Side-chain substitutions in a minibinder against a Varroa protein

The target is coiled-coil-helix-coiled-coil-helix domain-containing protein 7 from Varroa.

Target sequence: MSKSNMRKDQNENNPCLREQEISLKCLEQNGYDKDKCGLQFLNYKRCKVFWTRVIRDRQSRGISPDLPPIEERARAKEEYLNIFGLH

Starting binder sequence: MDKKKKKEVKKILKAIESSADVLWDFFPDGPSKDAQDILKTFTKKYKKFKKKFKKILKNPIDDKDVKEAKKVFKQFKKDFKKAVKEIQELEKN

All structures and effects on binding reported here come from computation rather than experiment.

The first trial substitutes Q88H in helix 3 of the binder, which is predicted to hurt binding. Glutamine hydrogen-bonds to target Q20, whereas histidine lies against target Q10 and N14 and bonds to the latter. Binder K92 also loses its packing on Q10, and binder D29 its salt bridge to target R56. The new contacts apparently do not compensate, and the starting design remains the baseline.

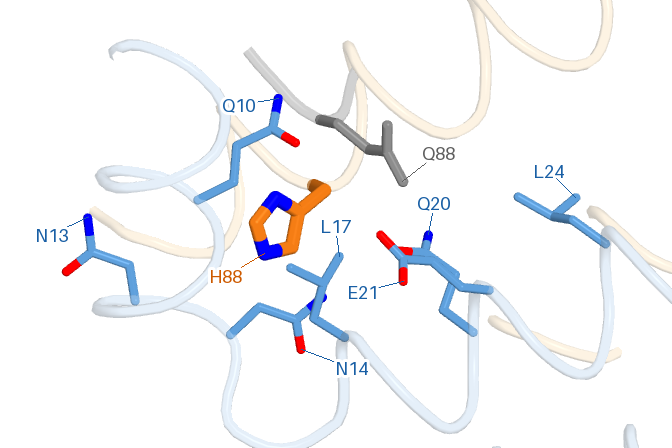
Q88H near target Q10, N14 and Q20, with the old side chain in gray, the new one in orange and target residues in blue. The close-ups each come from a single predicted structure, whose polar contacts are dashed; only those that persist from model to model count as bonds in the text.

As a variant of the baseline, D25H in helix 1 is predicted to bind about equally well. The aspartate's backbone-mediated hydrogen bond with target K48 gives way to a glancing contact with target Y44, while binder D21 gains packing on target K34. The D29 salt bridge disappears again, which suggests that it contributes little. D25 is retained.

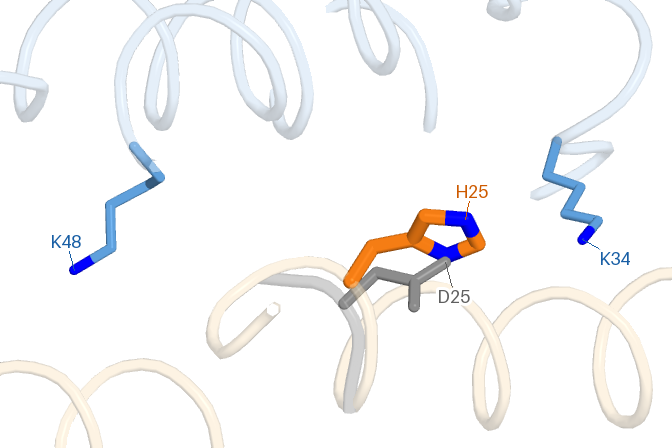
D25H with target K34 and K48.

The next trial combines F73M, F80L, V84L and L90A in helix 3, and the computed result is far poorer binding. In the baseline, F73 rests on target Y32, F80 on target L27 and Y32, and V84 on target L24, while L90 has no persistent contact. The variant cannot be placed reliably on the target. Reshaping this hydrophobic face may be responsible, but no single substitution can be blamed, and all are discarded.

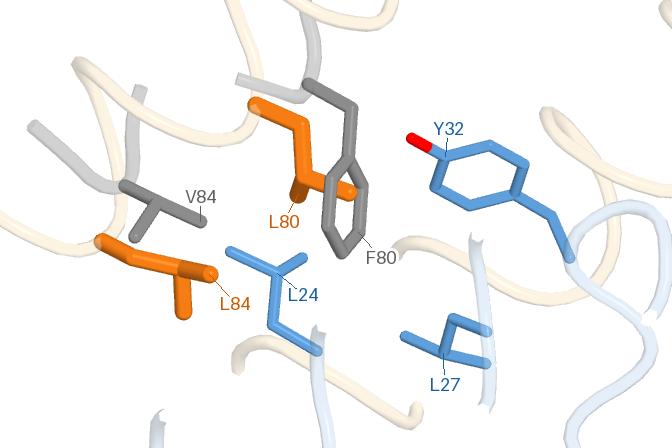
F80L and V84L with target L24, L27 and Y32.

F80I alone makes predicted binding much weaker. The phenylalanine spans target L27 and Y32, but with isoleucine no dependable bound arrangement emerges. Isoleucine is hydrophobic too, so the site probably needs the reach and flat surface of the ring, which a shorter, branched side chain lacks. F80 stays.

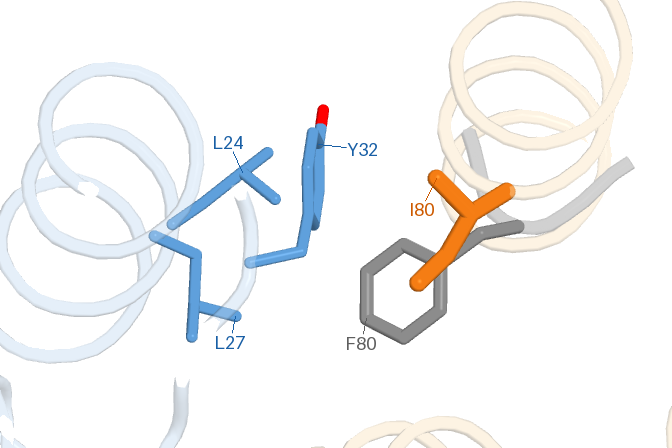
F80I with target L24, L27 and Y32.

Compared with the baseline, the binder carrying F26N in helix 1 shows a loss of predicted affinity. F26 packs against target S23, L24, F41 and Y44 and makes backbone-mediated hydrogen bonds with Q20 and Y44. The asparagine variant has no well-defined position on the target, perhaps because this side chain is too short to fill the site or reach its polar groups. It is set aside.

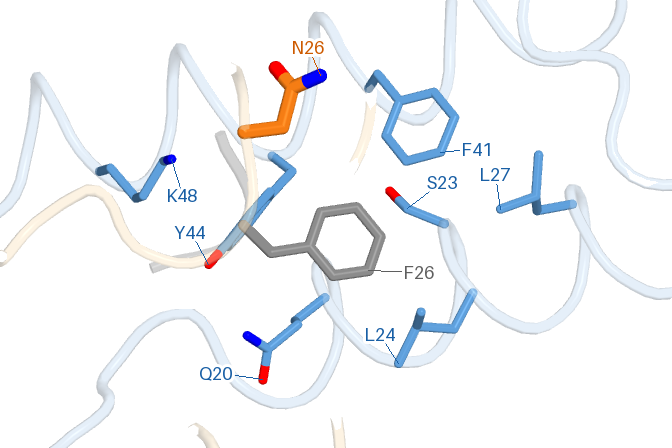
F26N among target Q20, S23, L24, F41 and Y44.

F80M is expected to impair binding. Methionine keeps the contact with target Y32 but loses L27, which binder V22 now touches, and the D29 salt bridge is absent. A flexible chain appears to replace only part of the ring's packing, so the baseline is unchanged.

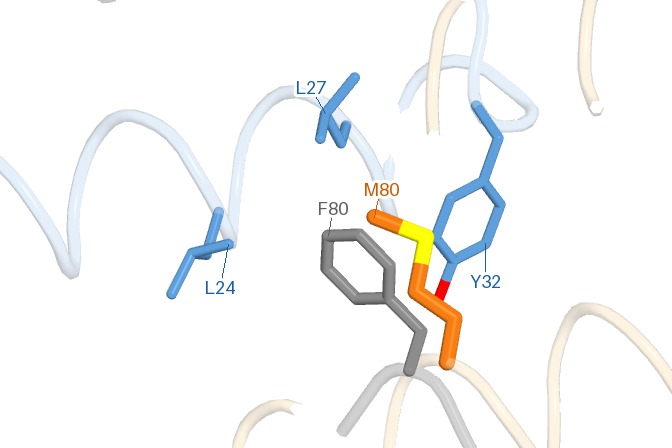
F80M with target L24, L27 and Y32.

With E89K in helix 3, the variant is predicted to be about as effective a binder as the baseline. Glutamate only grazes target Q10, while lysine packs against target M6, and the D29 salt bridge is again missing. Tolerance of a charge reversal suggests a peripheral position. The substitution is not kept.

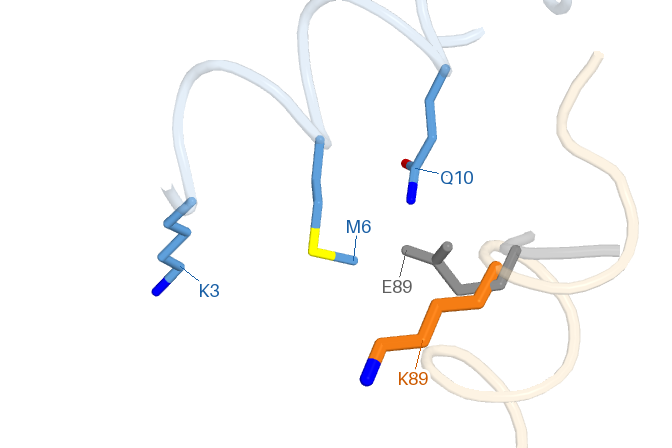
E89K with target K3, M6 and Q10.

For K81R, also in helix 3, the prediction is essentially unaffected binding. Lysine packs against target E28, and arginine forms a salt bridge with it, while the D29 bridge is lost. Both residues offer a positive charge to the glutamate, which may explain why they are interchangeable. K81 is retained.

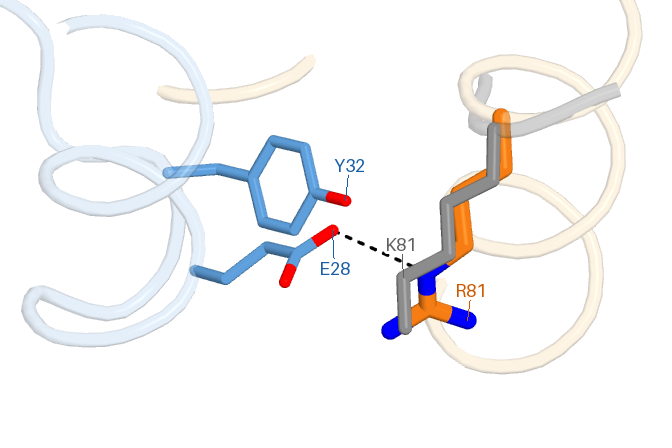
K81R with target E28 and Y32.

F26Q makes predicted binding stronger. Glutamine gives up the ring's contact with target F41, but preserves the packing on L24 and Y44 and the backbone-mediated bond with Y44. It also hydrogen-bonds to target Q20 and S23. One methylene longer than asparagine, it plausibly reaches these polar partners while still covering the hydrophobic surface. Despite losing the D29 salt bridge, this variant becomes the baseline.

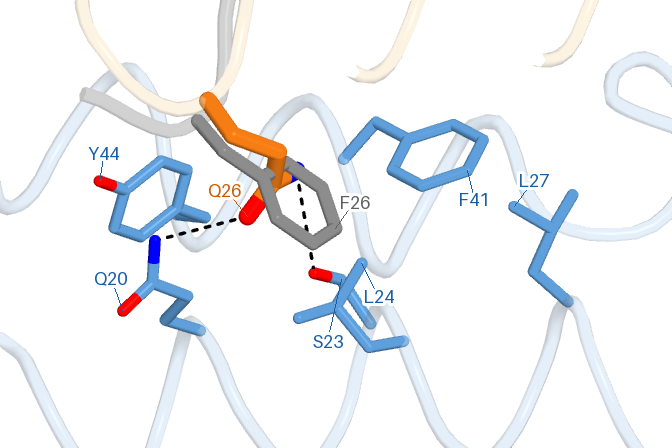
F26Q among target Q20, S23, L24, F41 and Y44.

Relative to the new baseline, F80H shows a loss of computed affinity. F80 here packs against target L24, L27 and Y32, whereas histidine touches only Y32. Aromatic character alone seems insufficient, as the smaller, more polar ring leaves the leucines without this partner. Phenylalanine is kept.

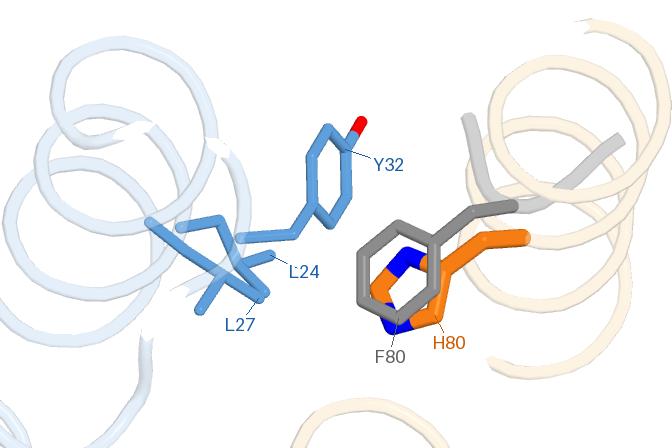
F80H with target L24, L27 and Y32.

K92Y, at the end of helix 3, is predicted to help binding. Lysine packs against target Q10 and makes a backbone-mediated hydrogen bond with target N13. Tyrosine keeps both and extends the packing over N13 and N14, while binder D25 regains its bond with target K48. The broad ring probably covers these amide-bearing residues better than a slender lysine does. K92Y joins F26Q in the baseline.

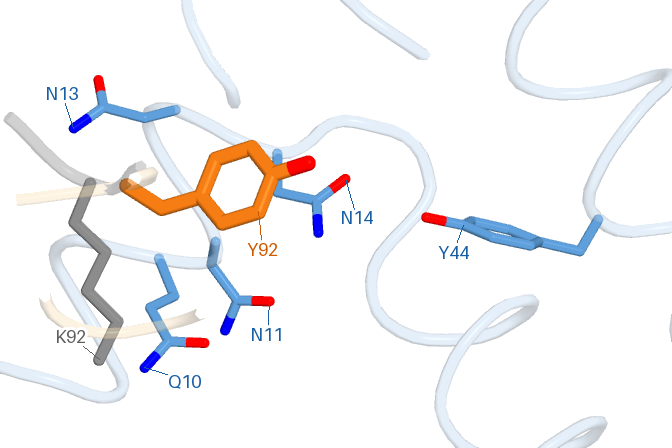
K92Y with target Q10, N13 and N14.

The variant combining K7Q, A15G, Y92A and N93Q is predicted to be a far weaker binder. Alanine at 92 retains only packing on target N13, and glycine at 15 merely brushes target G31 and Y32, where alanine had packed on Y32. Q93 loses the asparagine's faint contacts, and position 7 stays clear of the target. Elsewhere, binder D25 and Q26 lose their bonds with target K48 and S23, and binder V84 leaves target L24. Removal of the tyrosine ring is a plausible contributor, although it is not tested alone. None is carried forward.

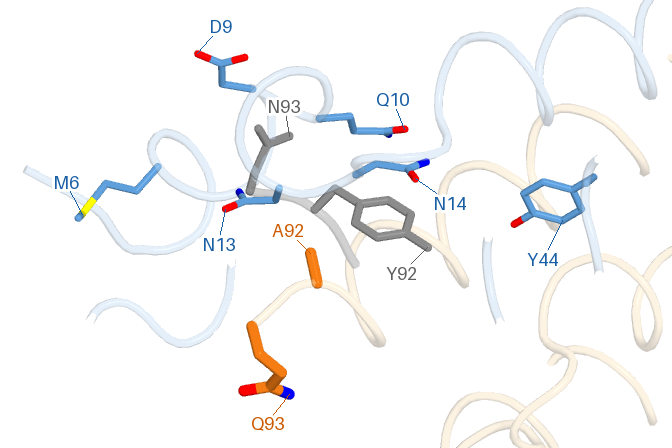
Y92A and N93Q with target M6, D9, Q10, N13 and N14.

For A15G, S18D and S19G in helix 1, together with K50R in helix 2, the computed outcome is improved binding. D18 preserves the serine's packing on target K34 and adds a hydrogen bond to its backbone, though it sits near the like charges of target D33 and D35. The glycines only skim target Y32, giving up the packing of A15 and the bond from S19 to the Y32 backbone. Position 50 remains off the interface, and binder D25 loses its bond with target K48. Smaller side chains may let the helix settle against this target loop, but the contacts do not clearly explain the gain or assign it to any one substitution. The whole set enters the baseline.

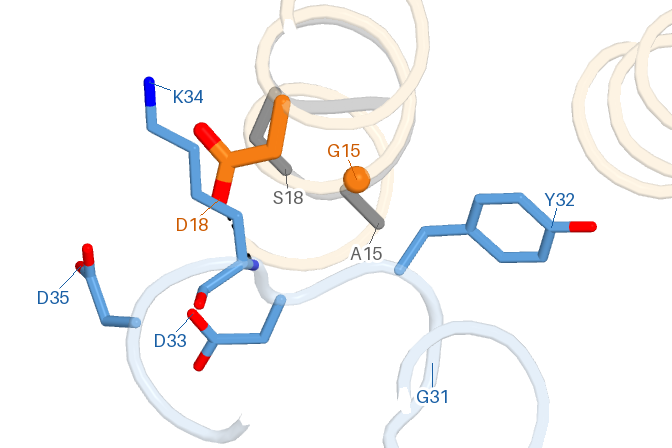
S18D and A15G beside target G31, Y32, D33, K34 and D35.

Q26K makes modelled binding weaker. Lysine packs against target F41 and Y44 and makes a backbone-mediated bond with K48, but abandons the glutamine's hydrogen bonds with Q20 and Y44 and its packing on L24. New packing by binder F73 on target G31 and binder Q88 on target Q20 does not make up the difference. Length alone is apparently not enough, and a neutral amide seems better suited than a positive charge. Q26 stays.

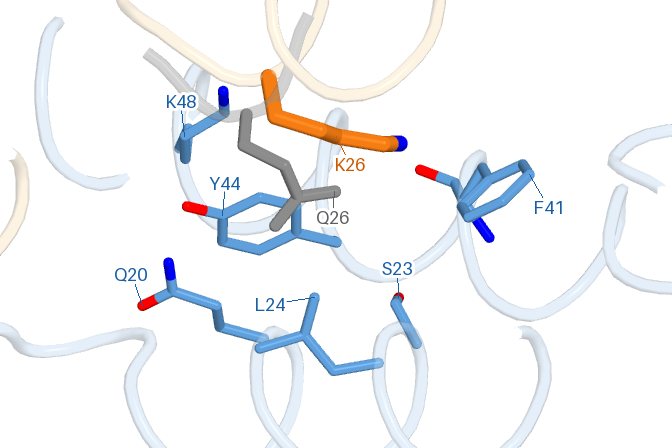
Q26K among target Q20, L24, F41, Y44 and K48.

Against the baseline, F76Q in helix 3 shows little change in predicted affinity. Phenylalanine packs on target Y32, while glutamine makes no lasting contact. Binder F73, K77 and F80 also surround that tyrosine, which may make this ring dispensable. The substitution is not adopted.

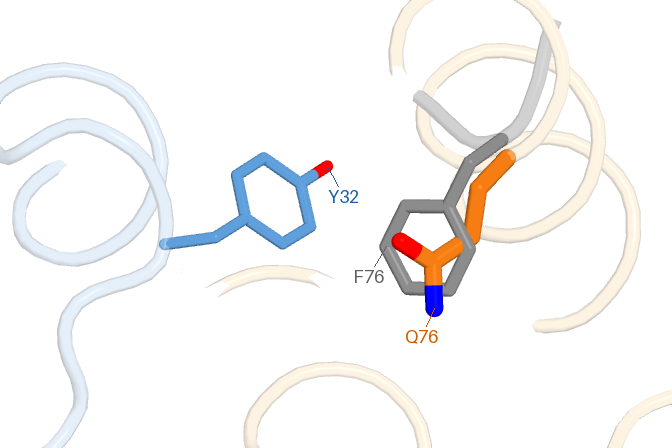
F76Q with target Y32.

The combination of D18E, G19I, V22Q and Q88S is predicted to hurt binding severely. In the baseline, D18 bonds to the backbone of target K34, G19 lies close to target Y32, V22 packs on target L27, K34 and F41, and Q88 bonds to target Q20. No trustworthy complex is obtained for the variant. Crowding in helix 1, a polar group in a hydrophobic site and a shortened side chain at 88 could each contribute. The baseline is retained.

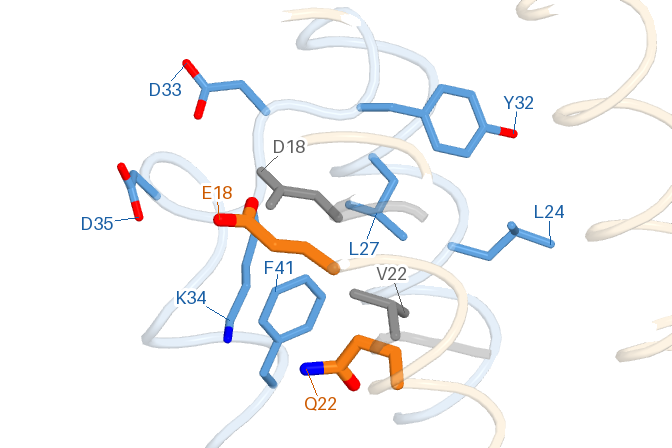
D18E and V22Q with target L27, Y32, D33, K34, D35 and F41.

The best design carries A15G, S18D, S19G, F26Q, K50R and K92Y. It is predicted to bind far better than the starting design, through a confidently modelled interface.

Final binder sequence: MDKKKKKEVKKILKGIEDGADVLWDQFPDGPSKDAQDILKTFTKKYKKFRKKFKKILKNPIDDKDVKEAKKVFKQFKKDFKKAVKEIQELEYN

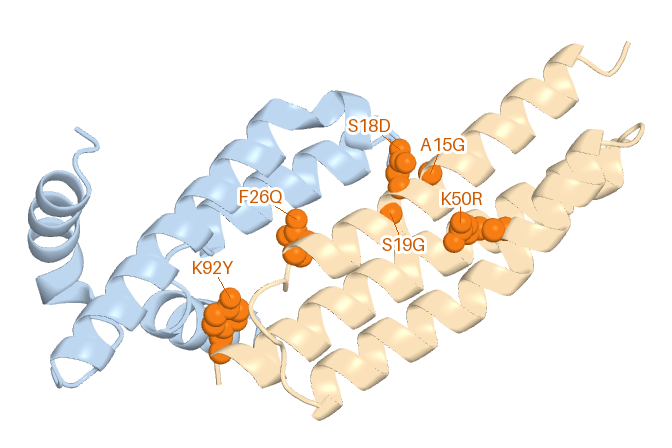
The final complex, with the target in pale blue, the binder in pale orange and side chains that differ from the start as orange spheres.

For this target, the predictions favor a hydrophobic center bordered by polar side chains of suitable length. Binder position 80 does best with phenylalanine across target L24, L27 and Y32, supported by V22, F73 and V84, which are not tested individually. Position 26 favors glutamine, which combines packing on target L24 and Y44 with a hydrogen bond to Q20. Glutamine at 88 also engages Q20, and tyrosine at 92 covers target Q10, N13 and N14. Near the target's Y32 loop, glycines at 15 and 19 with aspartate at 18 are favored only as part of a set. In the final model, binder K14 pairs with target D33 and D35, binder D21 with K34, binder D29 with K48 and binder K81 with E28. Positions 25, 76, 81 and 89 tolerate the replacements tried. The predictions argue against isoleucine, methionine or histidine at 80, asparagine or lysine at 26, and histidine at 88, and they suggest caution in shrinking Y92 or enlarging the residues at 18, 19 and 22 together.